# Side-chain swaps in a minibinder against acylphosphatase

The target is an acylphosphatase from Erysipelotrichia, a member of a family of small enzymes that hydrolyse acyl phosphates.

Target sequence: MVRKYYIFKGRVQGVGFRFTMYREATRLNLTGWVKNLYDGDVEACIQGDEQSINRLLKAMQSGHFIRIESMDVEELEVLPSESSFEMKN

The site spans several loops and the helices and strands beside them. Facing it is a 67-residue minibinder with three helices.

Starting binder sequence: SELEEEYREFIRFMRRNYPDEWREWERLMREAERNPEGRRRLSRRADDIFERGFRRFLRYLRRRRRR

Backbone model:
């Protein structure tokens, strides 16, 4: 189990990114949250099995209107009490 | 892929059932690409349309499966 913080850059706002991530993360039993940043980027905290996180990221790249041009990644300590994935903002 | 096919069906659903909202979404996305000053607000409005539309689409799919 790992916890990672992401900043997604590219065509990631206005295209259902948060909603798509919420659905896919929930289906994959991941926890965390996703939020639009004021500068046009999207930030997310994603916790769970590392293979499931990789599957989520791959699925996000398959979104018809979503274009992830780059992402920043930071590892965080696991929050054992976190039990859901939420759309913020 | 399954996600990509779902998105194509979603687009057809929106164009058929909510054409004015879908045209507004297209307008907002074009304007957001051209105008960095308003990009955030335009993208937020576009997200609202997309999210509402997709929830309607999911309800439509559930009703279709209740035959």
């Amino acid at each position: 189990m790992v916890r990672k913080y992401y900043i997604f850059k590219g065509r990631v706002q206005g295209v259902g990114f948060r909603f798509t991530m919420y659905r896919e993360a929930t289906r994959l039993n991941l926890t965390g949250w996703v939020k639009n940043l004021y500068d046009g980027d999207v930030e997310a905290c994603i916790q769970g099995d590392e293979q499931s996180i990789n599957r989520l990221l791959k699925a996000m790249q398959s979104g018809h209107f979503i274009r992830i041009e780059s992402m920043d990644v930071e590892e965080l300590e696991v929050l054992p009490s976190e039990s859901s994935f939420e759309m913020k903002n | 892929s399954e996600l990509e096919e779902e998105y194509r069906e979603f687009i057809r659903f929106m164009r058929r059932n909510y054409p004015d909202e879908w045209r507004e979404w297209e307008r907002l996305m074009r304007e957001a690409e051209r105008n960095p000053e308003g990009r955030r607000r335009l993208s937020r409005r576009a997200d609202d349309i997309f999210e509402r539309g997709f929830r309607r689409f999911l309800r439509y799919l559930r009703r279709r499966r209740r035959r």

On the target, the site includes a glycine-rich loop from Gln13 to Gly16, a helix bearing Arg18, Phe19 and Arg23, a stretch from Asn36 to Asp39, and a loop carrying His64 and Phe65. All structures and binding effects described here are computed predictions, not laboratory measurements. Each trial makes one or more swaps in the best binder so far, called the reference, and is compared with it.

## 1. Tyr7Glu

Tyr7Glu leaves predicted affinity about the same, so the starting design remains the reference. In helix 1, tyrosine hydrogen-bonds to the target's Thr20 and rests against His64. Glutamate instead bonds to the His64 backbone and touches Gly63 and Phe65, while a salt bridge from binder Glu33 to target Arg11 disappears. The gains and losses appear to balance.

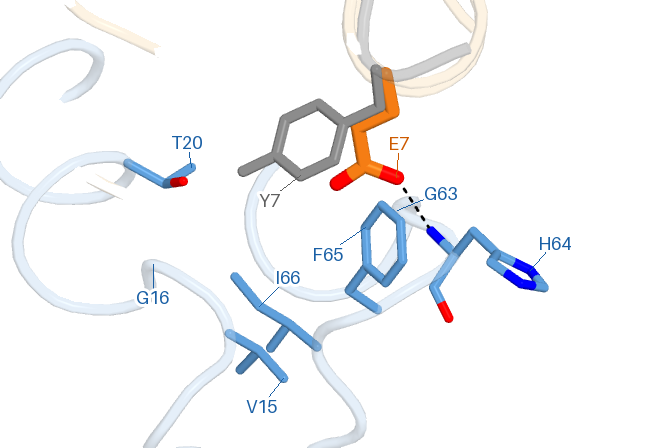
Tyr7Glu near target Thr20, His64 and Phe65, with the old side chain in gray, the new one in orange and target residues in blue. Here and below, any dashes link polar atoms that lie close in one sampled model; the description keeps to bonds found in a majority of the models.

## 2. Glu4Arg

Glu4Arg is predicted to boost binding and is carried forward. Glutamate in helix 1 only grazes the target's Ser62, whereas arginine lies against it, plausibly thanks to its longer reach. Binder Glu33 again loses its bridge to target Arg11, suggesting that this pairing is dispensable.

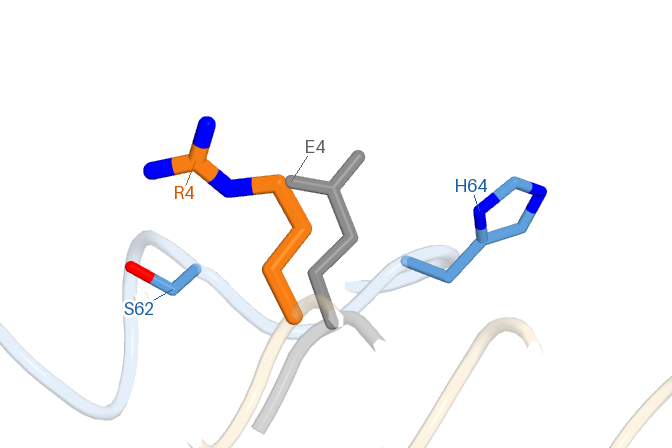
Glu4Arg beside target Ser62 and His64.

## 3. Leu3Glu + Trp22Ile + Met29Ser

With Leu3Glu + Trp22Ile + Met29Ser, predicted affinity falls sharply, and the reference stands. Binder Leu3 originally meets target Thr20 and Ala59, while Trp22 and Met29 in helix 2 cover target Phe65 and Gly14, respectively. The variant cannot be placed reliably on the target. Loss of hydrophobic surface is a likely cause, though no single swap can be blamed.

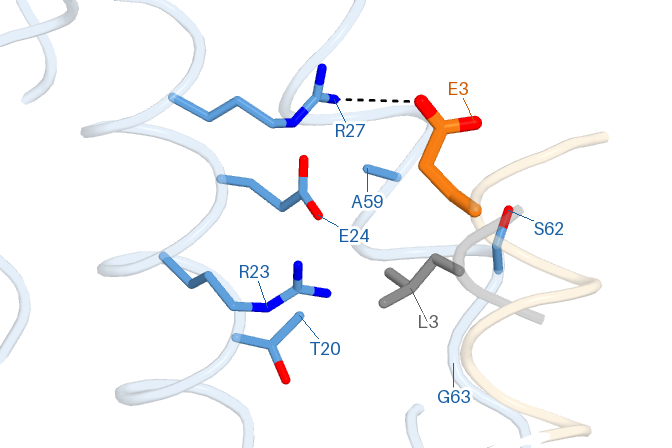
Leu3Glu among target Thr20, Arg23, Ala59 and Ser62.

## 4. Tyr7Asp + Arg44Gln + Asp48Glu

Tyr7Asp + Arg44Gln + Asp48Glu is expected to help, and all three swaps enter the reference. Aspartate gives up tyrosine's bond to target Thr20, bonds to the His64 backbone and nestles against His64 and Phe65. Binder Phe10 and Phe50 gain contact with target Phe65, although binder Ile11 and Glu51 part from target His64 and Met87. Neither Gln44 nor Glu48 in helix 3 touches the target steadily, so the contacts point toward position 7, but its effect is not isolated.

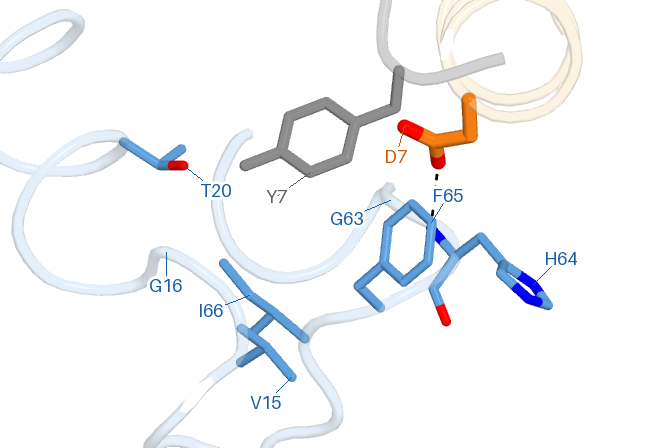
Tyr7Asp with target Thr20, Gly63, His64 and Phe65.

## 5. Asp7Glu

Predicted affinity falls with Asp7Glu, so aspartate stays. Glutamate keeps the charge, the backbone bond to target His64 and the contacts with His64 and Phe65. It even adds target Gly63, while binder Arg4 reaches His64. The contacts alone do not explain the decline; perhaps the longer, more flexible side chain is costlier to hold in place.

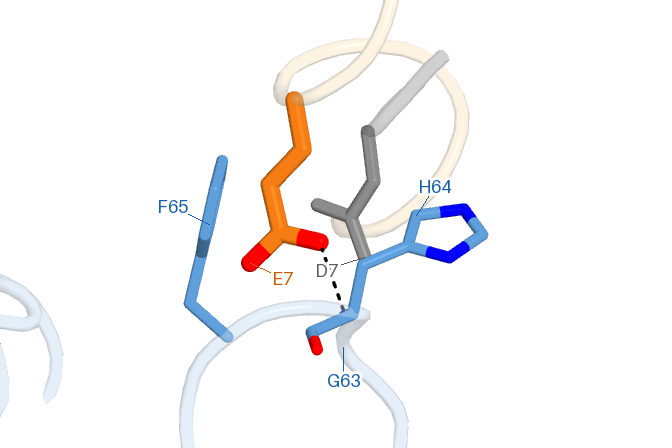
Asp7Glu against target Gly63, His64 and Phe65.

## 6. Ser43Pro + Glu51Asn + Leu58Met

Ser43Pro + Glu51Asn + Leu58Met is predicted to be very harmful and is dropped. In the reference, these helix 3 residues meet target Gln13, Phe19 and Arg23, respectively, and Glu51 also forms a salt bridge with target Arg18. No dependable binding arrangement emerges for the variant. Proline may distort the helix, and asparagine removes a charge, but their effects cannot be separated from each other or from methionine's.

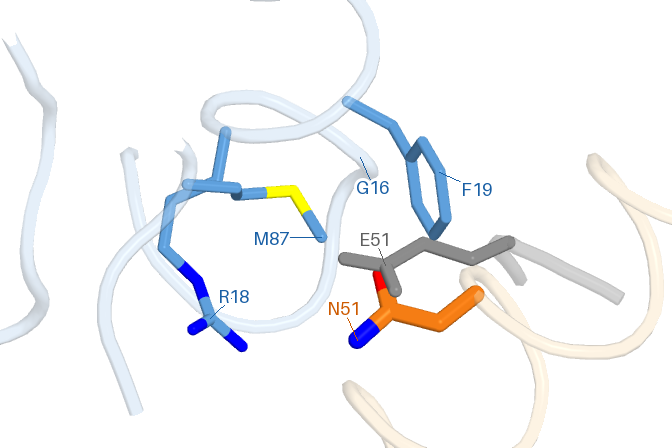
Glu51Asn near target Arg18, Phe19 and Met87.

## 7. Ile11Met + Met29Ala + Asp47Asn

The combination Ile11Met + Met29Ala + Asp47Asn is predicted to diminish binding, leaving the reference unchanged. Asp47 in helix 3 hydrogen-bonds to the target backbone at Gly14, Val15 and Gly16, bonds to Asn36 and pairs with Arg18. Asparagine retains only a nonbonded contact with Gly14. Backbone amides beside an arginine form a natural home for an anion, so losing the charge probably matters. However, binder Ala29 also loses methionine's contact with target Gly14, and binder Met11 adds one with target His64, so the cause remains uncertain.

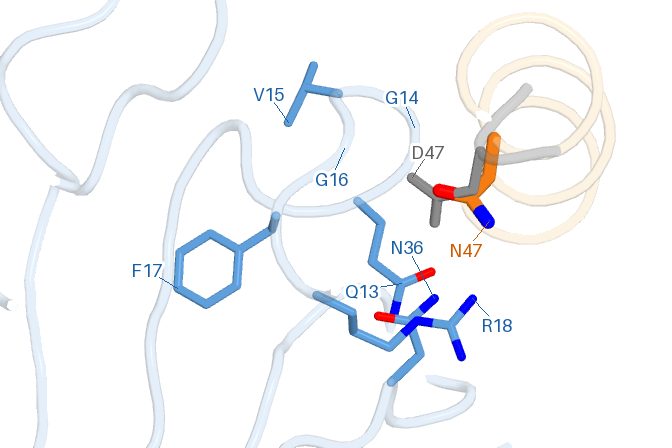
Asp47Asn at target Gly14, Val15, Gly16, Arg18 and Asn36.

## 8. Asp7Tyr + Ser43Trp + Ala46Thr

Asp7Tyr + Ser43Trp + Ala46Thr is expected to hurt and is not kept. Tryptophan extends serine's contact with target Gln13 to Gly14, and threonine adds a backbone hydrogen bond to alanine's contact with Gly14. Tyrosine regains target Thr20 but loses the His64 backbone bond, and both it and binder Phe10 lose touch with target Phe65. The result fits a preference for Asp7, although extra bulk beside the glycine-rich loop could contribute.

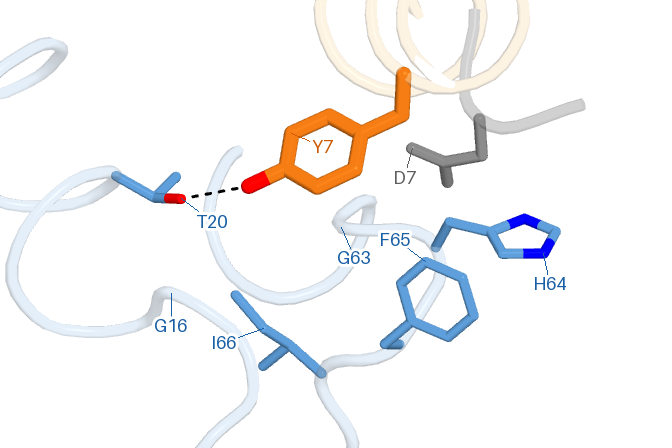
Asp7Tyr beside target Thr20, Gly63, His64 and Phe65.

## 9. Asp7Met

Asp7Met is predicted to be harmful, and the reference holds. Methionine still touches target His64 but forfeits the backbone bond and the contact with Phe65, which binder Phe10 also loses. New contacts from binder Leu3, Ile11 and Phe54 apparently do not compensate. A short hydrogen-bond acceptor seems to suit this loop better than a long hydrophobic chain.

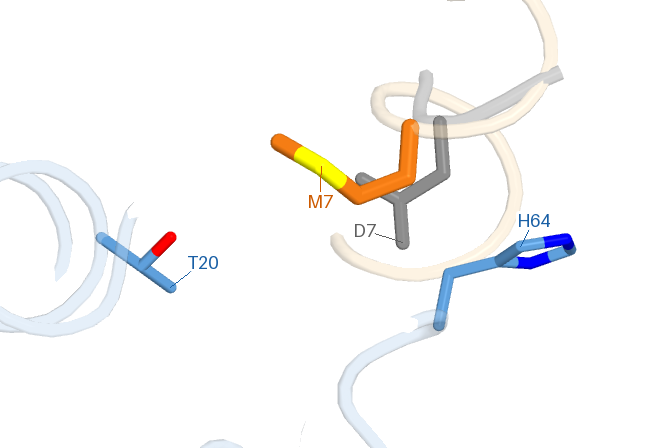
Asp7Met near target Thr20 and His64, with the old binder superimposed on the new pose.

## 10. Met29Leu + Phe50Leu + Glu51Arg

Predicted affinity falls steeply with Met29Leu + Phe50Leu + Glu51Arg, which is discarded. In the reference, Met29 covers target Gly14, Phe50 sits against target Val15, Gly16 and Phe65, and Glu51 pairs with target Arg18. The variant's placement is too uncertain to show new contacts. Removing the aromatic ring and bringing a positive charge toward Arg18 are both plausible liabilities.

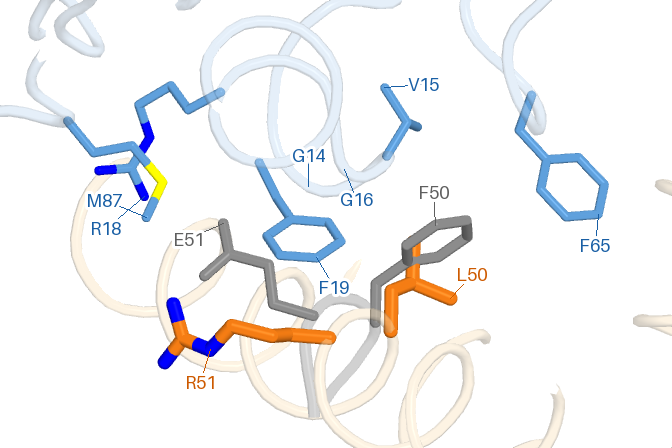
Phe50Leu + Glu51Arg with target Val15, Gly16, Arg18, Phe19 and Phe65.

## 11. Phe50Asn

On its own, Phe50Asn is predicted to diminish binding greatly, so phenylalanine is retained. Its ring spans two target loops, touching Val15 and Gly16 in one and Phe65 in the other. With a small polar amide there, the binder has no well-defined position on the target. This single swap suggests that the interface depends on a large ring or comparable hydrophobic bulk at position 50.

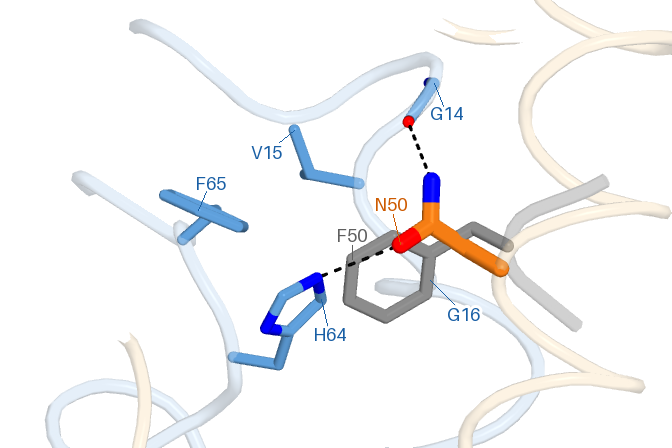
Phe50Asn among target Val15, Gly16 and Phe65.

## 12. Arg40Tyr

Predicted affinity rises markedly with Arg40Tyr, giving a new reference. Arginine, early in helix 3, touches only target Tyr38, whereas tyrosine lies along Asn36, Leu37 and Tyr38. Binder Gln44 also gains a hydrogen bond to target Asn36. The flat, rigid ring probably covers this stretch better than a flexible charged chain and may help seat the next helical turn.

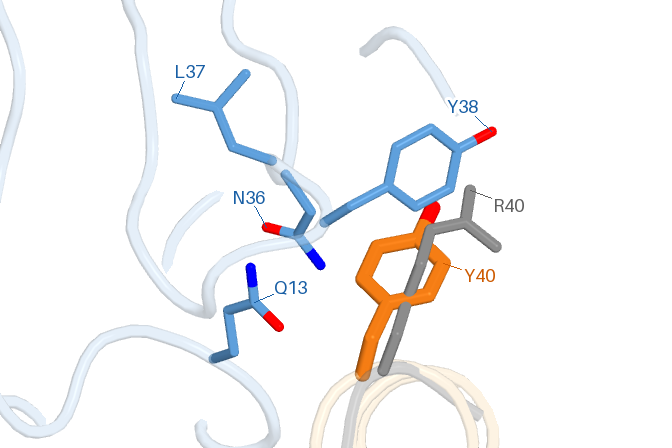
Arg40Tyr alongside target Asn36, Leu37 and Tyr38.

## 13. Asn35Asp

Asn35Asp is predicted to be harmless but offers no gain, and it is not adopted. The position lies in a binder loop, where neither side chain makes lasting contact with the target. The added charge presumably has no partner to attract or repel.

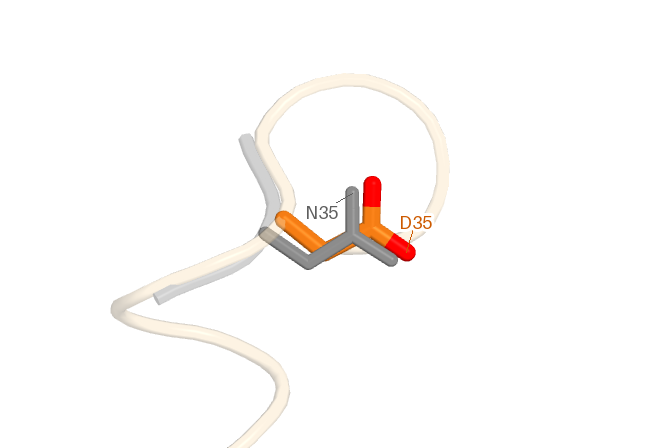
Asn35Asp in the binder, with no target residue near enough to be drawn.

## 14. Asp7Trp + Ser43Thr + Asp47Glu

Asp7Trp + Ser43Thr + Asp47Glu is expected to hurt badly, and the reference is retained. Tryptophan spreads over target Gly63 to Ile66 but loses the His64 backbone bond, while threonine adds a bond to target Gln13. Glutamate keeps its links to target Arg18, Asn36 and the Gly14 backbone, yet loses those to Val15 and Gly16. Together with trial 7, this suggests that position 47 needs both charge and short reach, although neither trial isolates it.

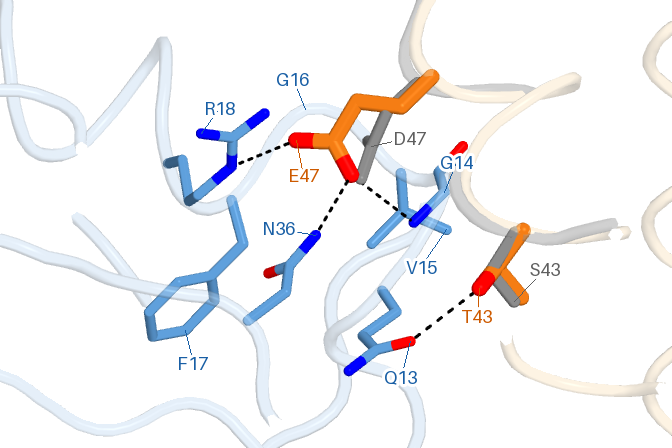
Asp47Glu + Ser43Thr by target Gln13 to Arg18 and Asn36.

## 15. Leu3Glu + Arg39Gln + Phe50Tyr

Predicted affinity is essentially unchanged by Leu3Glu + Arg39Gln + Phe50Tyr, so none of these swaps is kept. Tyrosine preserves phenylalanine's contacts with target Val15, Gly16 and Phe65, consistent with a need for an aromatic ring. Binder Glu3 loses target Ala59 and only brushes Ser62, while position 39 trades a bond to the target's Asp39 backbone for one to Gln13. Tolerance of Leu3Glu here hints that the helix 2 swaps mattered more in trial 3.

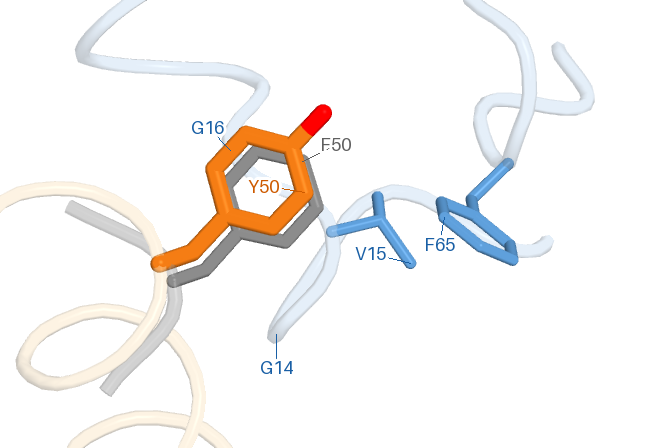
Phe50Tyr with target Gly14, Val15, Gly16 and Phe65.

## 16. Glu6Leu + Arg8Leu + Ser43Leu

Glu6Leu + Arg8Leu + Ser43Leu is predicted to be helpful, and the variant becomes the reference. In helix 1, Leu6 gives up a salt bridge to target Arg23, while Leu8 reaches target His64 where arginine had no stable contact. Leu43 stays against target Gln13. Binder Arg4 and Gln44 gain hydrogen bonds to target His64 and Gln13, respectively, although binder Tyr40 loses target Asn36. Added nonpolar contact and the new bonds may outweigh the losses, but no one leucine can take the credit.

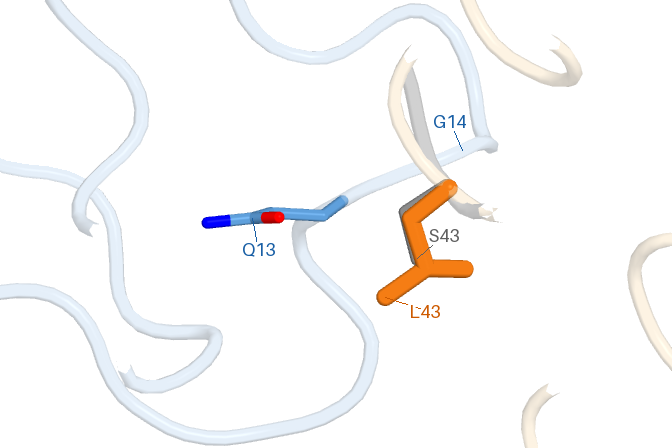
Ser43Leu next to target Gln13 and Gly14.

## 17. Glu51Val

Glu51Val is expected neither to help nor to hurt, and glutamate stays. Valine loses the salt bridge to target Arg18 but keeps the contact with Phe19. The bridge therefore seems optional, perhaps because binder Asp47 already pairs with the same arginine.

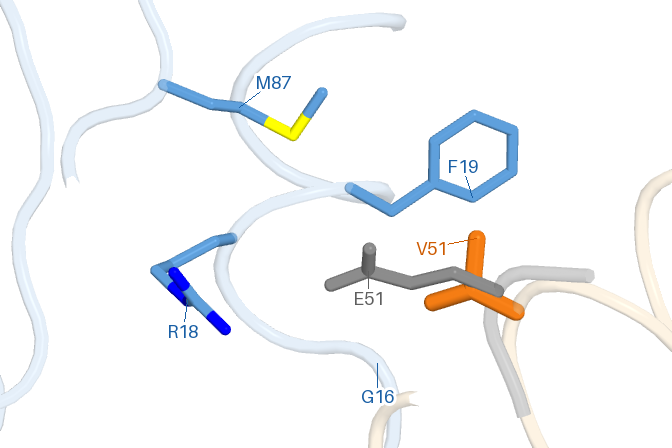
Glu51Val beside target Arg18, Phe19 and Met87.

## The resulting design and what the target favors

The best design is that of trial 16. Its predicted affinity is far above that of the starting binder, and its interface is modelled with confidence. It carries Glu4Arg + Glu6Leu + Tyr7Asp + Arg8Leu + Arg40Tyr + Ser43Leu + Arg44Gln + Asp48Glu.

Final binder sequence: SELRELDLEFIRFMRRNYPDEWREWERLMREAERNPEGRYRLLQRADEIFERGFRRFLRYLRRRRRR

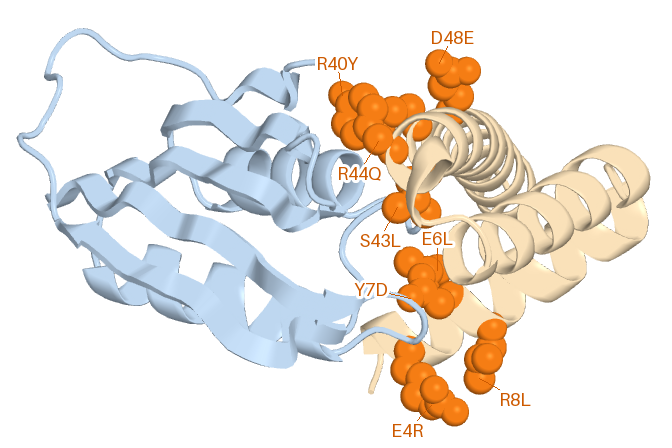
The whole final complex, with the target in pale blue, the binder in pale orange and side chains that differ from the start as orange spheres.

The predictions favor an interface built around three positions in helix 3. Aspartate at 47 fits the backbone of the target's glycine-rich loop and pairs with Arg18. An aromatic ring at 50, phenylalanine or apparently tyrosine, joins that loop to target Phe65. Tyrosine at 40 covers target Leu37 and Tyr38.

In helix 1, they favor aspartate at 7, bonded to the target's His64 backbone, and arginine at 4. Leucines at binder positions 6, 8 and 43 are favored as a group, and the bulky Trp22 and Met29 in helix 2 appear worth keeping. The salt bridges made by binder Glu6, Glu33 and Glu51 seem expendable.

The predictions argue most directly against a small polar residue at 50 and longer side chains at 7. Less certainly, because the evidence comes from combined swaps, they disfavor neutralizing or lengthening Asp47, placing proline within helix 3, and setting a positive charge at 51 opposite the target's Arg18.